Researcher: What surface does this minibinder cover on its target, a bacterial RNA 2',3'-cyclic phosphodiesterase?

The target sequence is MNSQQNNPLTPGRYFFALSPDTSSRMQIQHIMKRLPDDSALKLQTTANLHQTLLFLGQLEQQQINALLKQTESIHFPAINMQFDHLSYWEEPKIFCLTSRDPDTELYNLVSQLEYIASEAGINVEVKPYRPHITLARKASVPLDVPIAPVCFKAEQLVLMKSVSTEHGAQYQPMMQWPVMAV

The starting binder is MAREEIEDGVKIFLFLFKKGKKYLYTIYLFAPSEDGSSYELIGYEKGISADISDFDSVLKVALELLEEVLQ

Co-folded model of the target and the binder:
């Protein structure tokens, strides 16, 4: 029994992400204090901190059912990596943590998920993966500074559903796979 | 299936998945920045080919891509 389903999976917008362990969340929360004091910023909550791996887009029930079947074979080692830069990305207007040293196992997991999506008949955008952790949205001032490295220890792979609300998008964890302990 | 190689300081990530009689492959090329403080993505390729059957064949594609991007 390698996965847990929290809620029925219904049509909607989905993505895969890694959720950090508690120690990693606390380190990131501390770094968030270095962001500009700007009332327009929409800060990420500690509970919502994640590393997006793959956007799947809008899925219909047939695609969801096929995806669940393909994920029965999912297998990945523990993912540990370091985020060592606080960055501003202008296009999405976010402050995020980024990493300057690519990790083979992280990219392997993303490639595995892209393969799984393809086998489930889900078309995903073909572009290189860029690891990041969003800290704040609606950022308007450039920031690009090194930080003491944050060791990101993934606790779970999570299938997230994005639900639009009057207060913006909210993310619901729908299914998760524990990272292998050893 | 994953493999990492280093060629002239460039990190080469290779990923290979069987798709029917063919293989889906993915290549990333990361070069050190001018000041050596980071790695920069300098090459990326994803494809399906009957001519790809193992990591040695995908590495050949990656080295050709590396030659192209270093021109």
């Amino acid at each position: 029994m390698n996965s847990q389903q929290n809620n029925p999976l219904t049509p909607g917008r989905y993505f895969f992400a890694l959720s950090p362990d508690t120690s990693s969340r606390m380190q990131i929360q501390h770094i968030m204090k270095r962001l500009p004091d700007d009332s327009a910023l929409k800060l990420q909550t500690t509970a919502n901190l994640h590393q997006t791996l793959l956007f799947l887009g809008q899925l219909e029930q047939q695609q969801i059912n096929a995806l669940l079947k393909q994920t029965e074979s999912i297998h990945f080692p523990a993912i540990n990596m370091q985020f060592d830069h606080l960055s501003y990305w202008e296009e999405p207007k976010i402050f995020c943590l980024t990493s300057r040293d690519p990790d083979t196992e992280l990219y392997n997991l993303v490639s595995q998920l892209e393969y799984i999506a393809s086998e489930a008949g889900i078309n995903v955008e073909v572009k290189p993966y860029r690891p990041h952790i969003t800290l704040a949205r609606k950022a308007s001032v450039p920031l690009d500074v090194p930080i003491a490295p944050v060791c990101f220890k993934a606790e779970q792979l999570v299938l997230m559903k994005s639900v639009s609300t009057e207060h913006g998008a909210q993310y619901q964890p729908m299914m998760q796979w524990p990272v292998m302990a050893v | 299936m994953a493999r990492e190689e280093i060629e002239d300081g460039v990190k080469i990530f290779l990923f290979l998945f069987k798709k029917g009689k063919k293989y889906l492959y993915t290549i990333y090329l990361f070069a050190p920045s001018e000041d050596g403080s980071s790695y920069e993505l300098i090459g990326y390729e994803k494809g399906i080919s009957a001519d790809i059957s193992d990591f040695d064949s995908v590495l050949k594609v990656a080295l050709e891509l590396l030659e192209e991007v270093l021109q």

Modeller: Its four strands cover one face of a target helix, Thr104 to Glu119, and the loops on either side. The binder has 71 residues, so residues numbered 100 and up are always the target's. Every structure and effect on binding here is a computed estimate, plausible but unmeasured.

Researcher: Where does a candidate changing lysine 18 to proline land relative to the start?

Modeller: On par in predicted binding, so it is not kept. This second-strand residue hydrogen-bonds to target Tyr115 through its backbone, and proline preserves that bond.

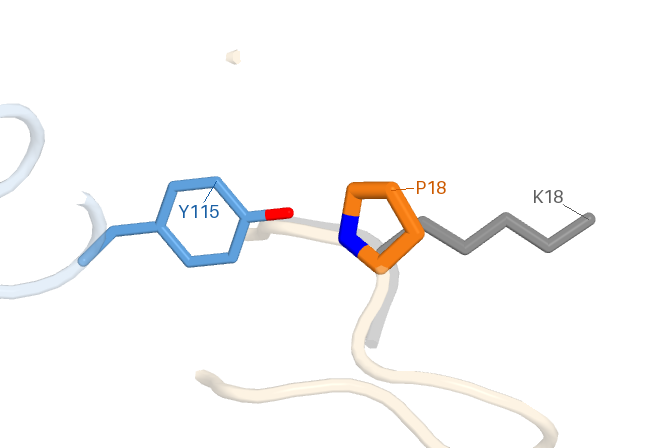
Lysine 18 to proline beside target Tyr115, with the old side chain gray, the new one orange and the target blue. These views use one predicted model apiece and draw its polar contacts as dashes; a bond that most other predictions lack is treated as absent in the text.

Researcher: Is tyrosine 44 to methionine predicted to bind more strongly, more weakly or the same?

Modeller: Far more weakly. On the fourth strand, tyrosine rests against target Lys127 and Pro128 and hydrogen-bonds to the Lys127 backbone. Methionine, lacking ring and hydroxyl, only grazes Val126. Binder Thr26 gains a hydrogen bond to Ser111, but Phe17 and Lys18 lose Tyr115, and Tyr28 loses Pro128, suggesting that Tyr44 helps seat the whole sheet.

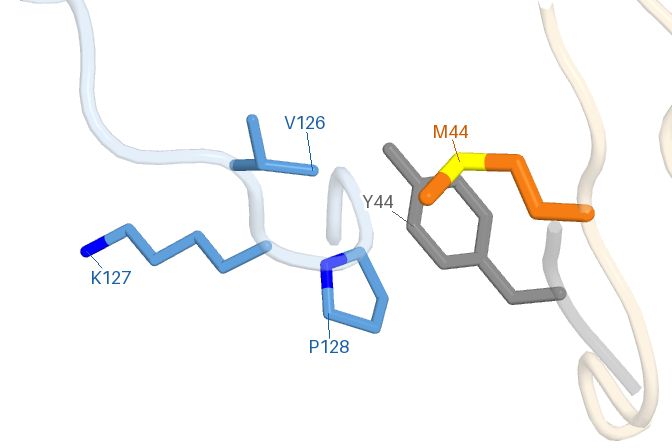
Tyrosine 44 to methionine beside target Val126, Lys127 and Pro128.

Researcher: What does lysine 46 to phenylalanine do to binding?

Modeller: Predicted binding strengthens, making this the best design so far. This fourth-strand position gives up a salt bridge to target Glu114 but still touches Val126. The ring may suit that nonpolar neighbour enough to offset the loss.

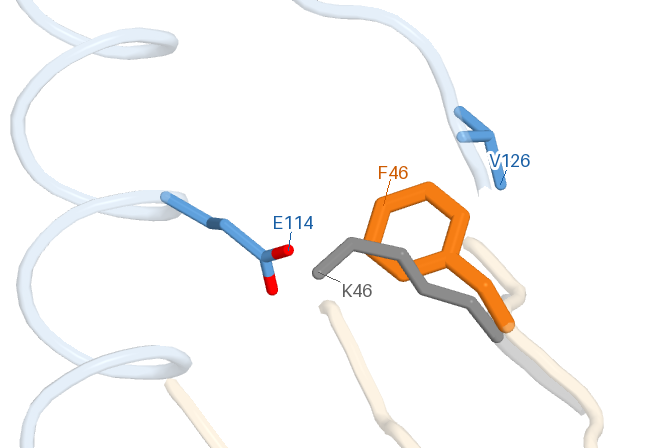
Lysine 46 to phenylalanine beside target Glu114 and Val126.

Researcher: Does tyrosine 28 to alanine retain less affinity than the best design so far?

Modeller: Yes, far less in the prediction. From the third strand, tyrosine contacts target Tyr107 and Pro128 and hydrogen-bonds to the Tyr129 backbone. With alanine the binder cannot be placed reliably, plausibly because a methyl group cannot bridge helix and loop.

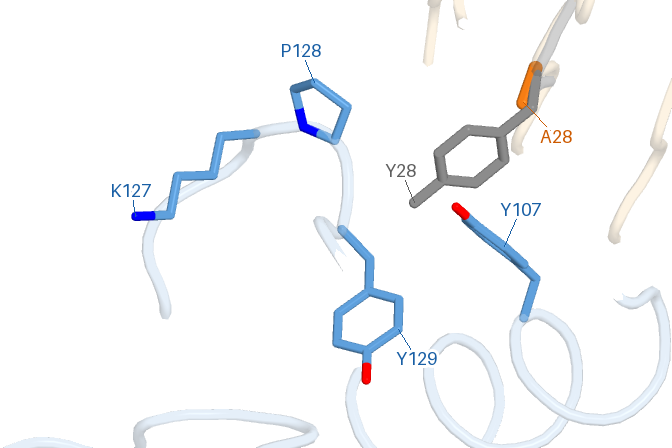
Tyrosine 28 to alanine, overlaid on the earlier pose, with target Tyr107, Pro128 and Tyr129.

Researcher: Where does phenylalanine 30 to tyrosine land?

Modeller: Far below the best design so far in predicted binding. This third-strand ring lies against target Pro102 and Tyr107, and adding a hydroxyl leaves the binder's placement uncertain. The spot may lack room or a partner for a polar group.

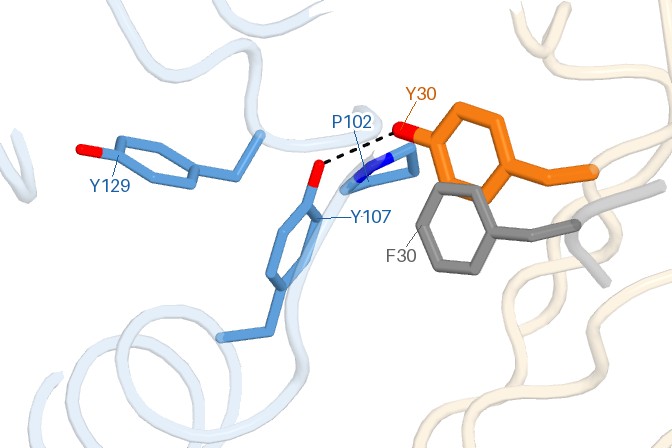
Phenylalanine 30 to tyrosine beside target Pro102, Tyr107 and Tyr129.

Researcher: Take glutamate 4 to arginine, lysine 11 to serine, phenylalanine 13 to methionine and tyrosine 39 to histidine together. Stronger, weaker or unchanged?

Modeller: Much weaker, as modelled. Position 4 on the first strand loses its hydrogen bond to target Thr104. On the second, position 11 loses its Asp101 salt bridge, and Met13 keeps Thr104 and Tyr107 but gives up Pro102 and Asp103. His39 preserves the fourth strand's contacts with Arg100 and Pro102, while binder Ala2 loses Asn108. No single replacement can be blamed.

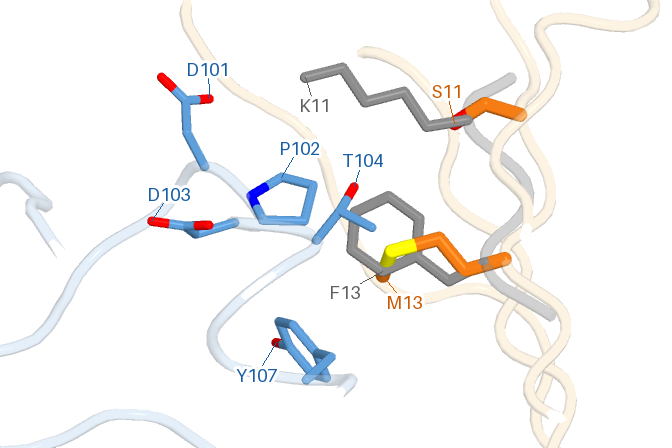
Phenylalanine 13 to methionine and lysine 11 to serine beside target Asp101 to Thr104 and Tyr107.

Researcher: What follows from threonine 26 to isoleucine?

Modeller: Predicted binding is about unchanged, so threonine stays. On the third strand, isoleucine settles against target Ser111, which threonine only brushes, but covering a small polar residue apparently adds little.

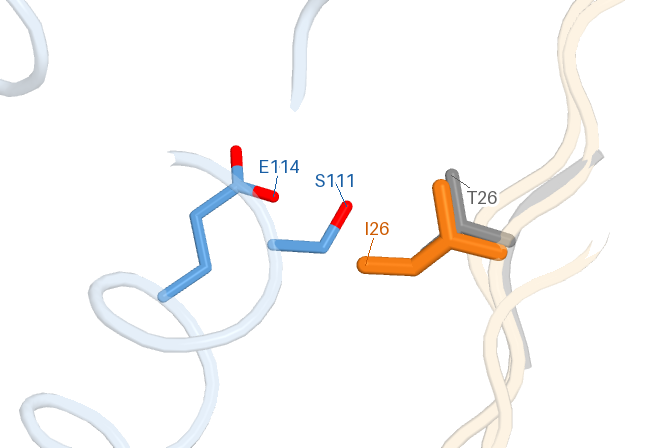
Threonine 26 to isoleucine beside target Ser111 and Glu114.

Researcher: Does serine 37 to threonine cost affinity?

Modeller: No, expected affinity is similar, and serine stays. This loop residue has no lasting target contact, and threonine merely skims Arg100, probably too lightly to matter.

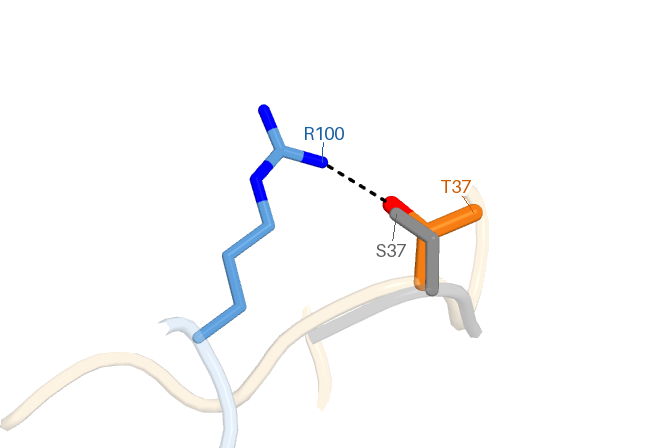
Serine 37 to threonine beside target Arg100.

Researcher: Where does lysine 19 to threonine stand?

Modeller: Level with the best design so far in the prediction, so it is not adopted. The second-strand lysine hydrogen-bonds to target Ser118 and pairs with the charge of Glu119. Threonine's hydrogen bond to Glu119 seems to suffice at this end of the helix.

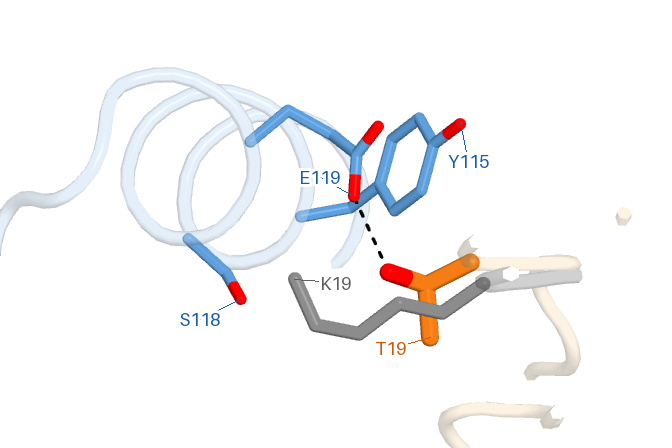
Lysine 19 to threonine beside target Tyr115, Ser118 and Glu119.

Researcher: How would you class leucine 41 to tyrosine: stronger, weaker or no change?

Modeller: A far weaker predicted binder. Either fourth-strand side chain touches target Pro128, but binder Lys11 loses its salt bridge to Asp101. The bulkier ring may shift the sheet, though the local contacts do not explain so large a drop.

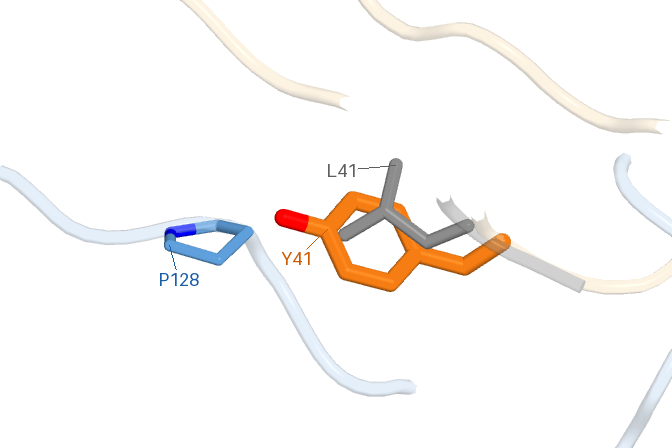
Leucine 41 to tyrosine beside target Pro128.

Researcher: What consequence does alanine 2 to leucine have?

Modeller: Computed binding becomes much weaker. On the first strand, alanine touches target Asn108, and leucine reaches Thr104 as well. The contacts offer no explanation, though a small residue may simply fit better.

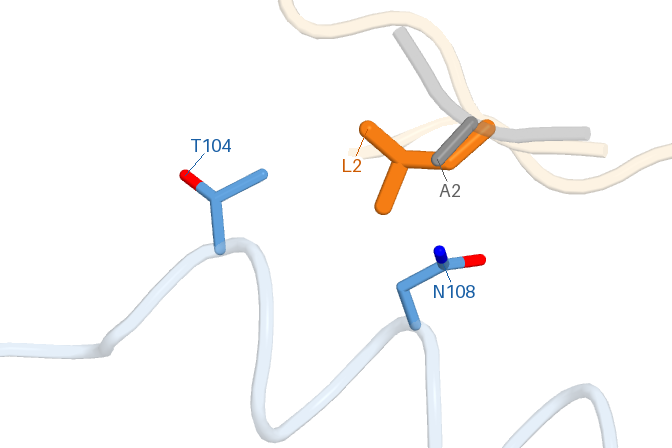
Alanine 2 to leucine beside target Thr104 and Asn108.

Researcher: Is affinity lower with threonine 26 to isoleucine, tyrosine 39 to phenylalanine, phenylalanine 46 to lysine and glutamate 68 to arginine combined?

Modeller: No, predicted affinity rises, and all four are carried forward. Ile26 rests on target Ser111, and Phe39 keeps the backbone hydrogen bond with Arg100 and the contact with Pro102. Lys46 restores the Glu114 salt bridge while still touching Val126. Position 68, in the binder's helix, has no stable target contact either way. The credit belongs to the set: earlier, Ile26 alone makes no difference and lysine trails phenylalanine at 46.

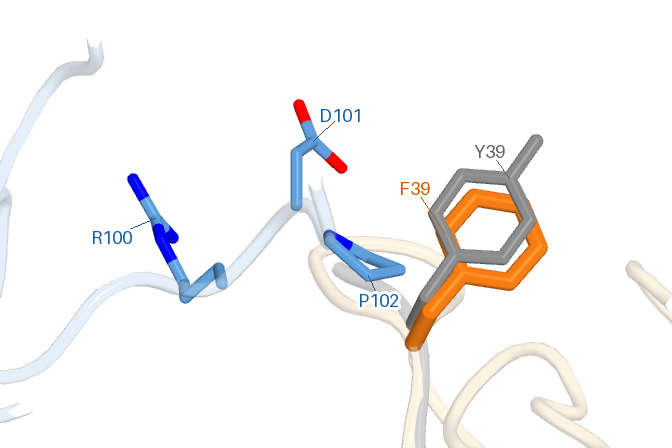
Tyrosine 39 to phenylalanine beside target Arg100, Asp101 and Pro102.

Researcher: Where does phenylalanine 13 to tryptophan land against that candidate?

Modeller: Below it in predicted binding. Tryptophan still covers target Pro102, Asp103, Thr104 and Tyr107, but binder Ala2 loses Asn108, Glu4 its bond to Thr104, and Lys46 its contact with Val126. The larger ring may nudge the sheet out of place.

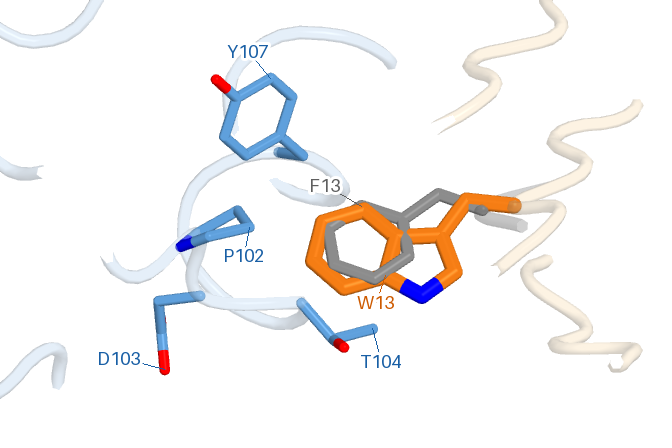
Phenylalanine 13 to tryptophan beside target Pro102, Asp103, Thr104 and Tyr107.

Researcher: Stronger, weaker or unchanged for phenylalanine 15 to tryptophan, phenylalanine 17 to leucine, phenylalanine 30 to tyrosine and serine 38 to isoleucine together?

Modeller: Far weaker by prediction, with no dependable placement. Beforehand, the second strand's Phe15 covers target Tyr107, Asn108 and Ser111, and Phe17 covers Ser111, Gln112 and Tyr115. Phe30 meets Pro102 and Tyr107, and loop residue Ser38 meets Arg100. Tyr30 is very damaging alone and could account for this, so the others cannot be judged.

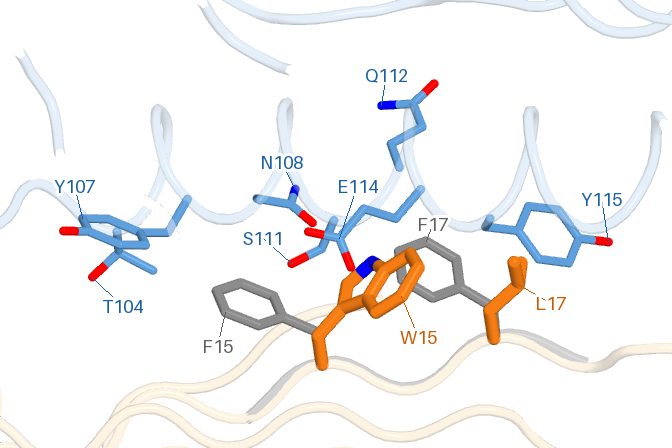
Phenylalanine 15 to tryptophan and phenylalanine 17 to leucine, overlaid on the earlier pose, with target Tyr107, Asn108, Ser111, Gln112 and Tyr115.

Researcher: How does leucine 70 to arginine affect binding?

Modeller: Modelled binding strengthens, and this becomes the best design so far. Neither residue, in the binder's helix, holds a contact with the target, so the interface does not explain it. Arginine might suit a solvent-facing position better.

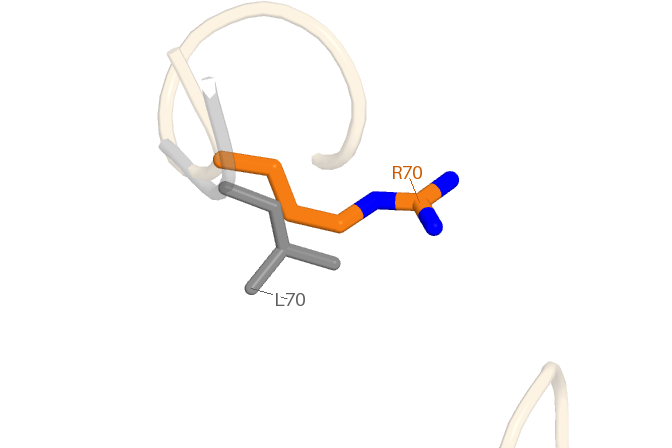
Leucine 70 to arginine, with no target residue near enough to draw.

Researcher: Does phenylalanine 15 to histidine retain less affinity?

Modeller: No, about the same is predicted, and phenylalanine stays. Histidine still lies against target Tyr107, Asn108 and Ser111 and adds hydrogen bonds to the latter two. Those may only repay the cost of taking a polar ring out of water.

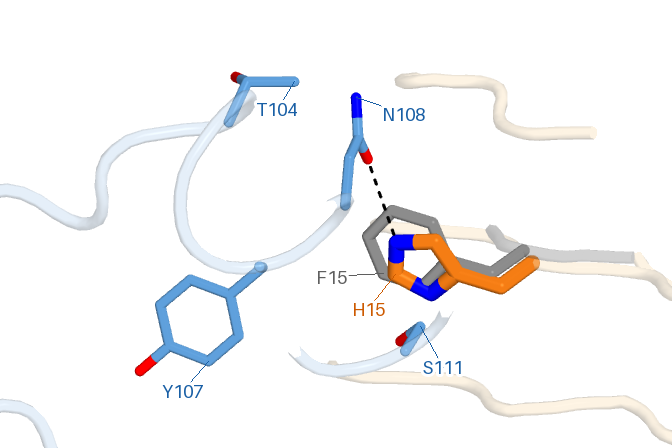
Phenylalanine 15 to histidine beside target Tyr107, Asn108 and Ser111.

Researcher: Where does lysine 18 to proline land when made in the best design so far?

Modeller: On par again in the prediction, so lysine stays. The backbone bond to target Tyr115 persists, suggesting that the side chain matters little.

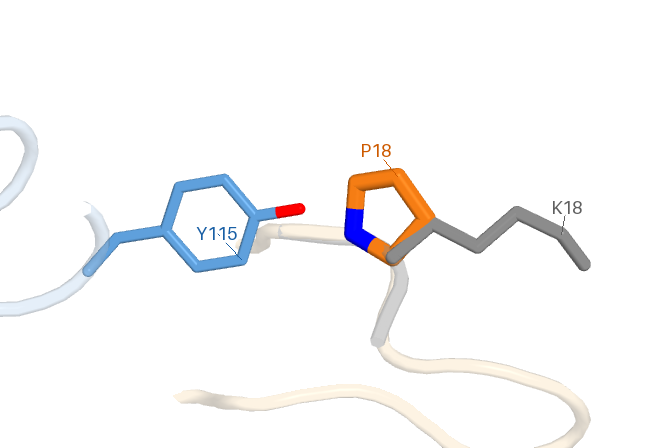
Lysine 18 to proline beside target Tyr115.

Researcher: Is tyrosine 28 to glutamate stronger, weaker or no different?

Modeller: Far weaker in predicted binding, and the binder's position becomes uncertain. Like alanine, glutamate lacks the ring that meets target Tyr107 and Pro128 and the hydroxyl suited to reaching the Tyr129 backbone. That shared loss is a likelier cause than charge alone.

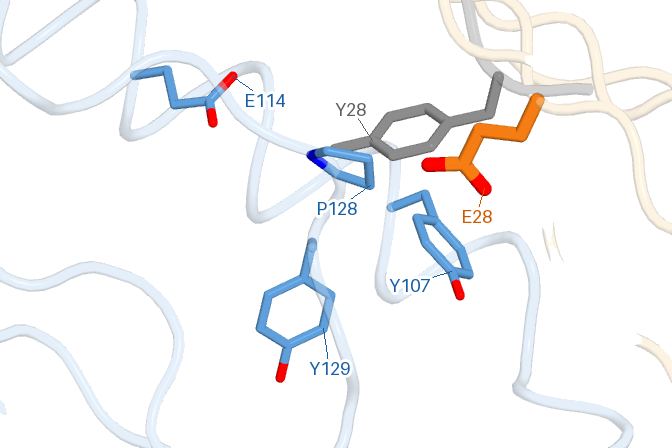
Tyrosine 28 to glutamate beside target Tyr107, Glu114, Pro128 and Tyr129.

Researcher: Which candidate is best overall?

Modeller: The one carrying threonine 26 to isoleucine, tyrosine 39 to phenylalanine, glutamate 68 to arginine and leucine 70 to arginine, with lysine back at 46. It is predicted to bind far better than the start, with a confidently modelled interface.

Its sequence is MAREEIEDGVKIFLFLFKKGKKYLYIIYLFAPSEDGSSFELIGYEKGISADISDFDSVLKVALELLERVRQ

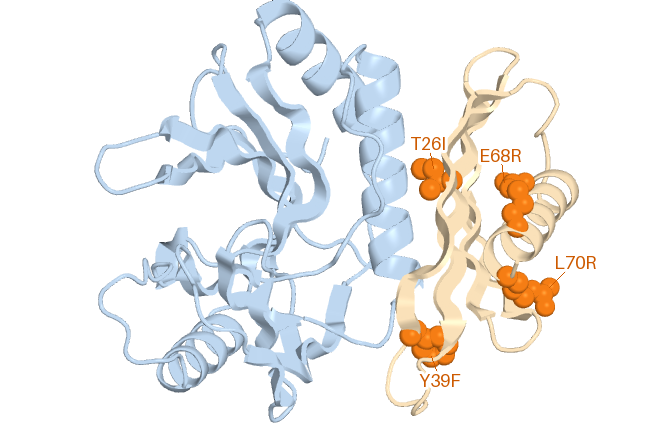
The final complex, with the target pale blue, the binder pale orange and side chains that differ from the start as orange spheres.

Researcher: What does this target want from a binder?

Modeller: The predictions favor an aromatic sheet face. Binder Tyr28 and Tyr44 combine packing around target Pro128 with hydrogen bonds to that loop's backbone, while Phe13 and Phe30 cover Pro102 and Tyr107. Along the helix, position 15 accepts phenylalanine or histidine, and Phe17 reaches Tyr115. Position 46 does better with phenylalanine as a lone replacement, though lysine serves in the best combination. Positions 18, 19, 26 and 37 tolerate the replacements tried, and arginine is favored at 70, away from the interface.

The predictions argue against removing either tyrosine, adding a hydroxyl at 30, or enlarging Ala2, Phe13 or Leu41, even when the larger side chain keeps its own contacts.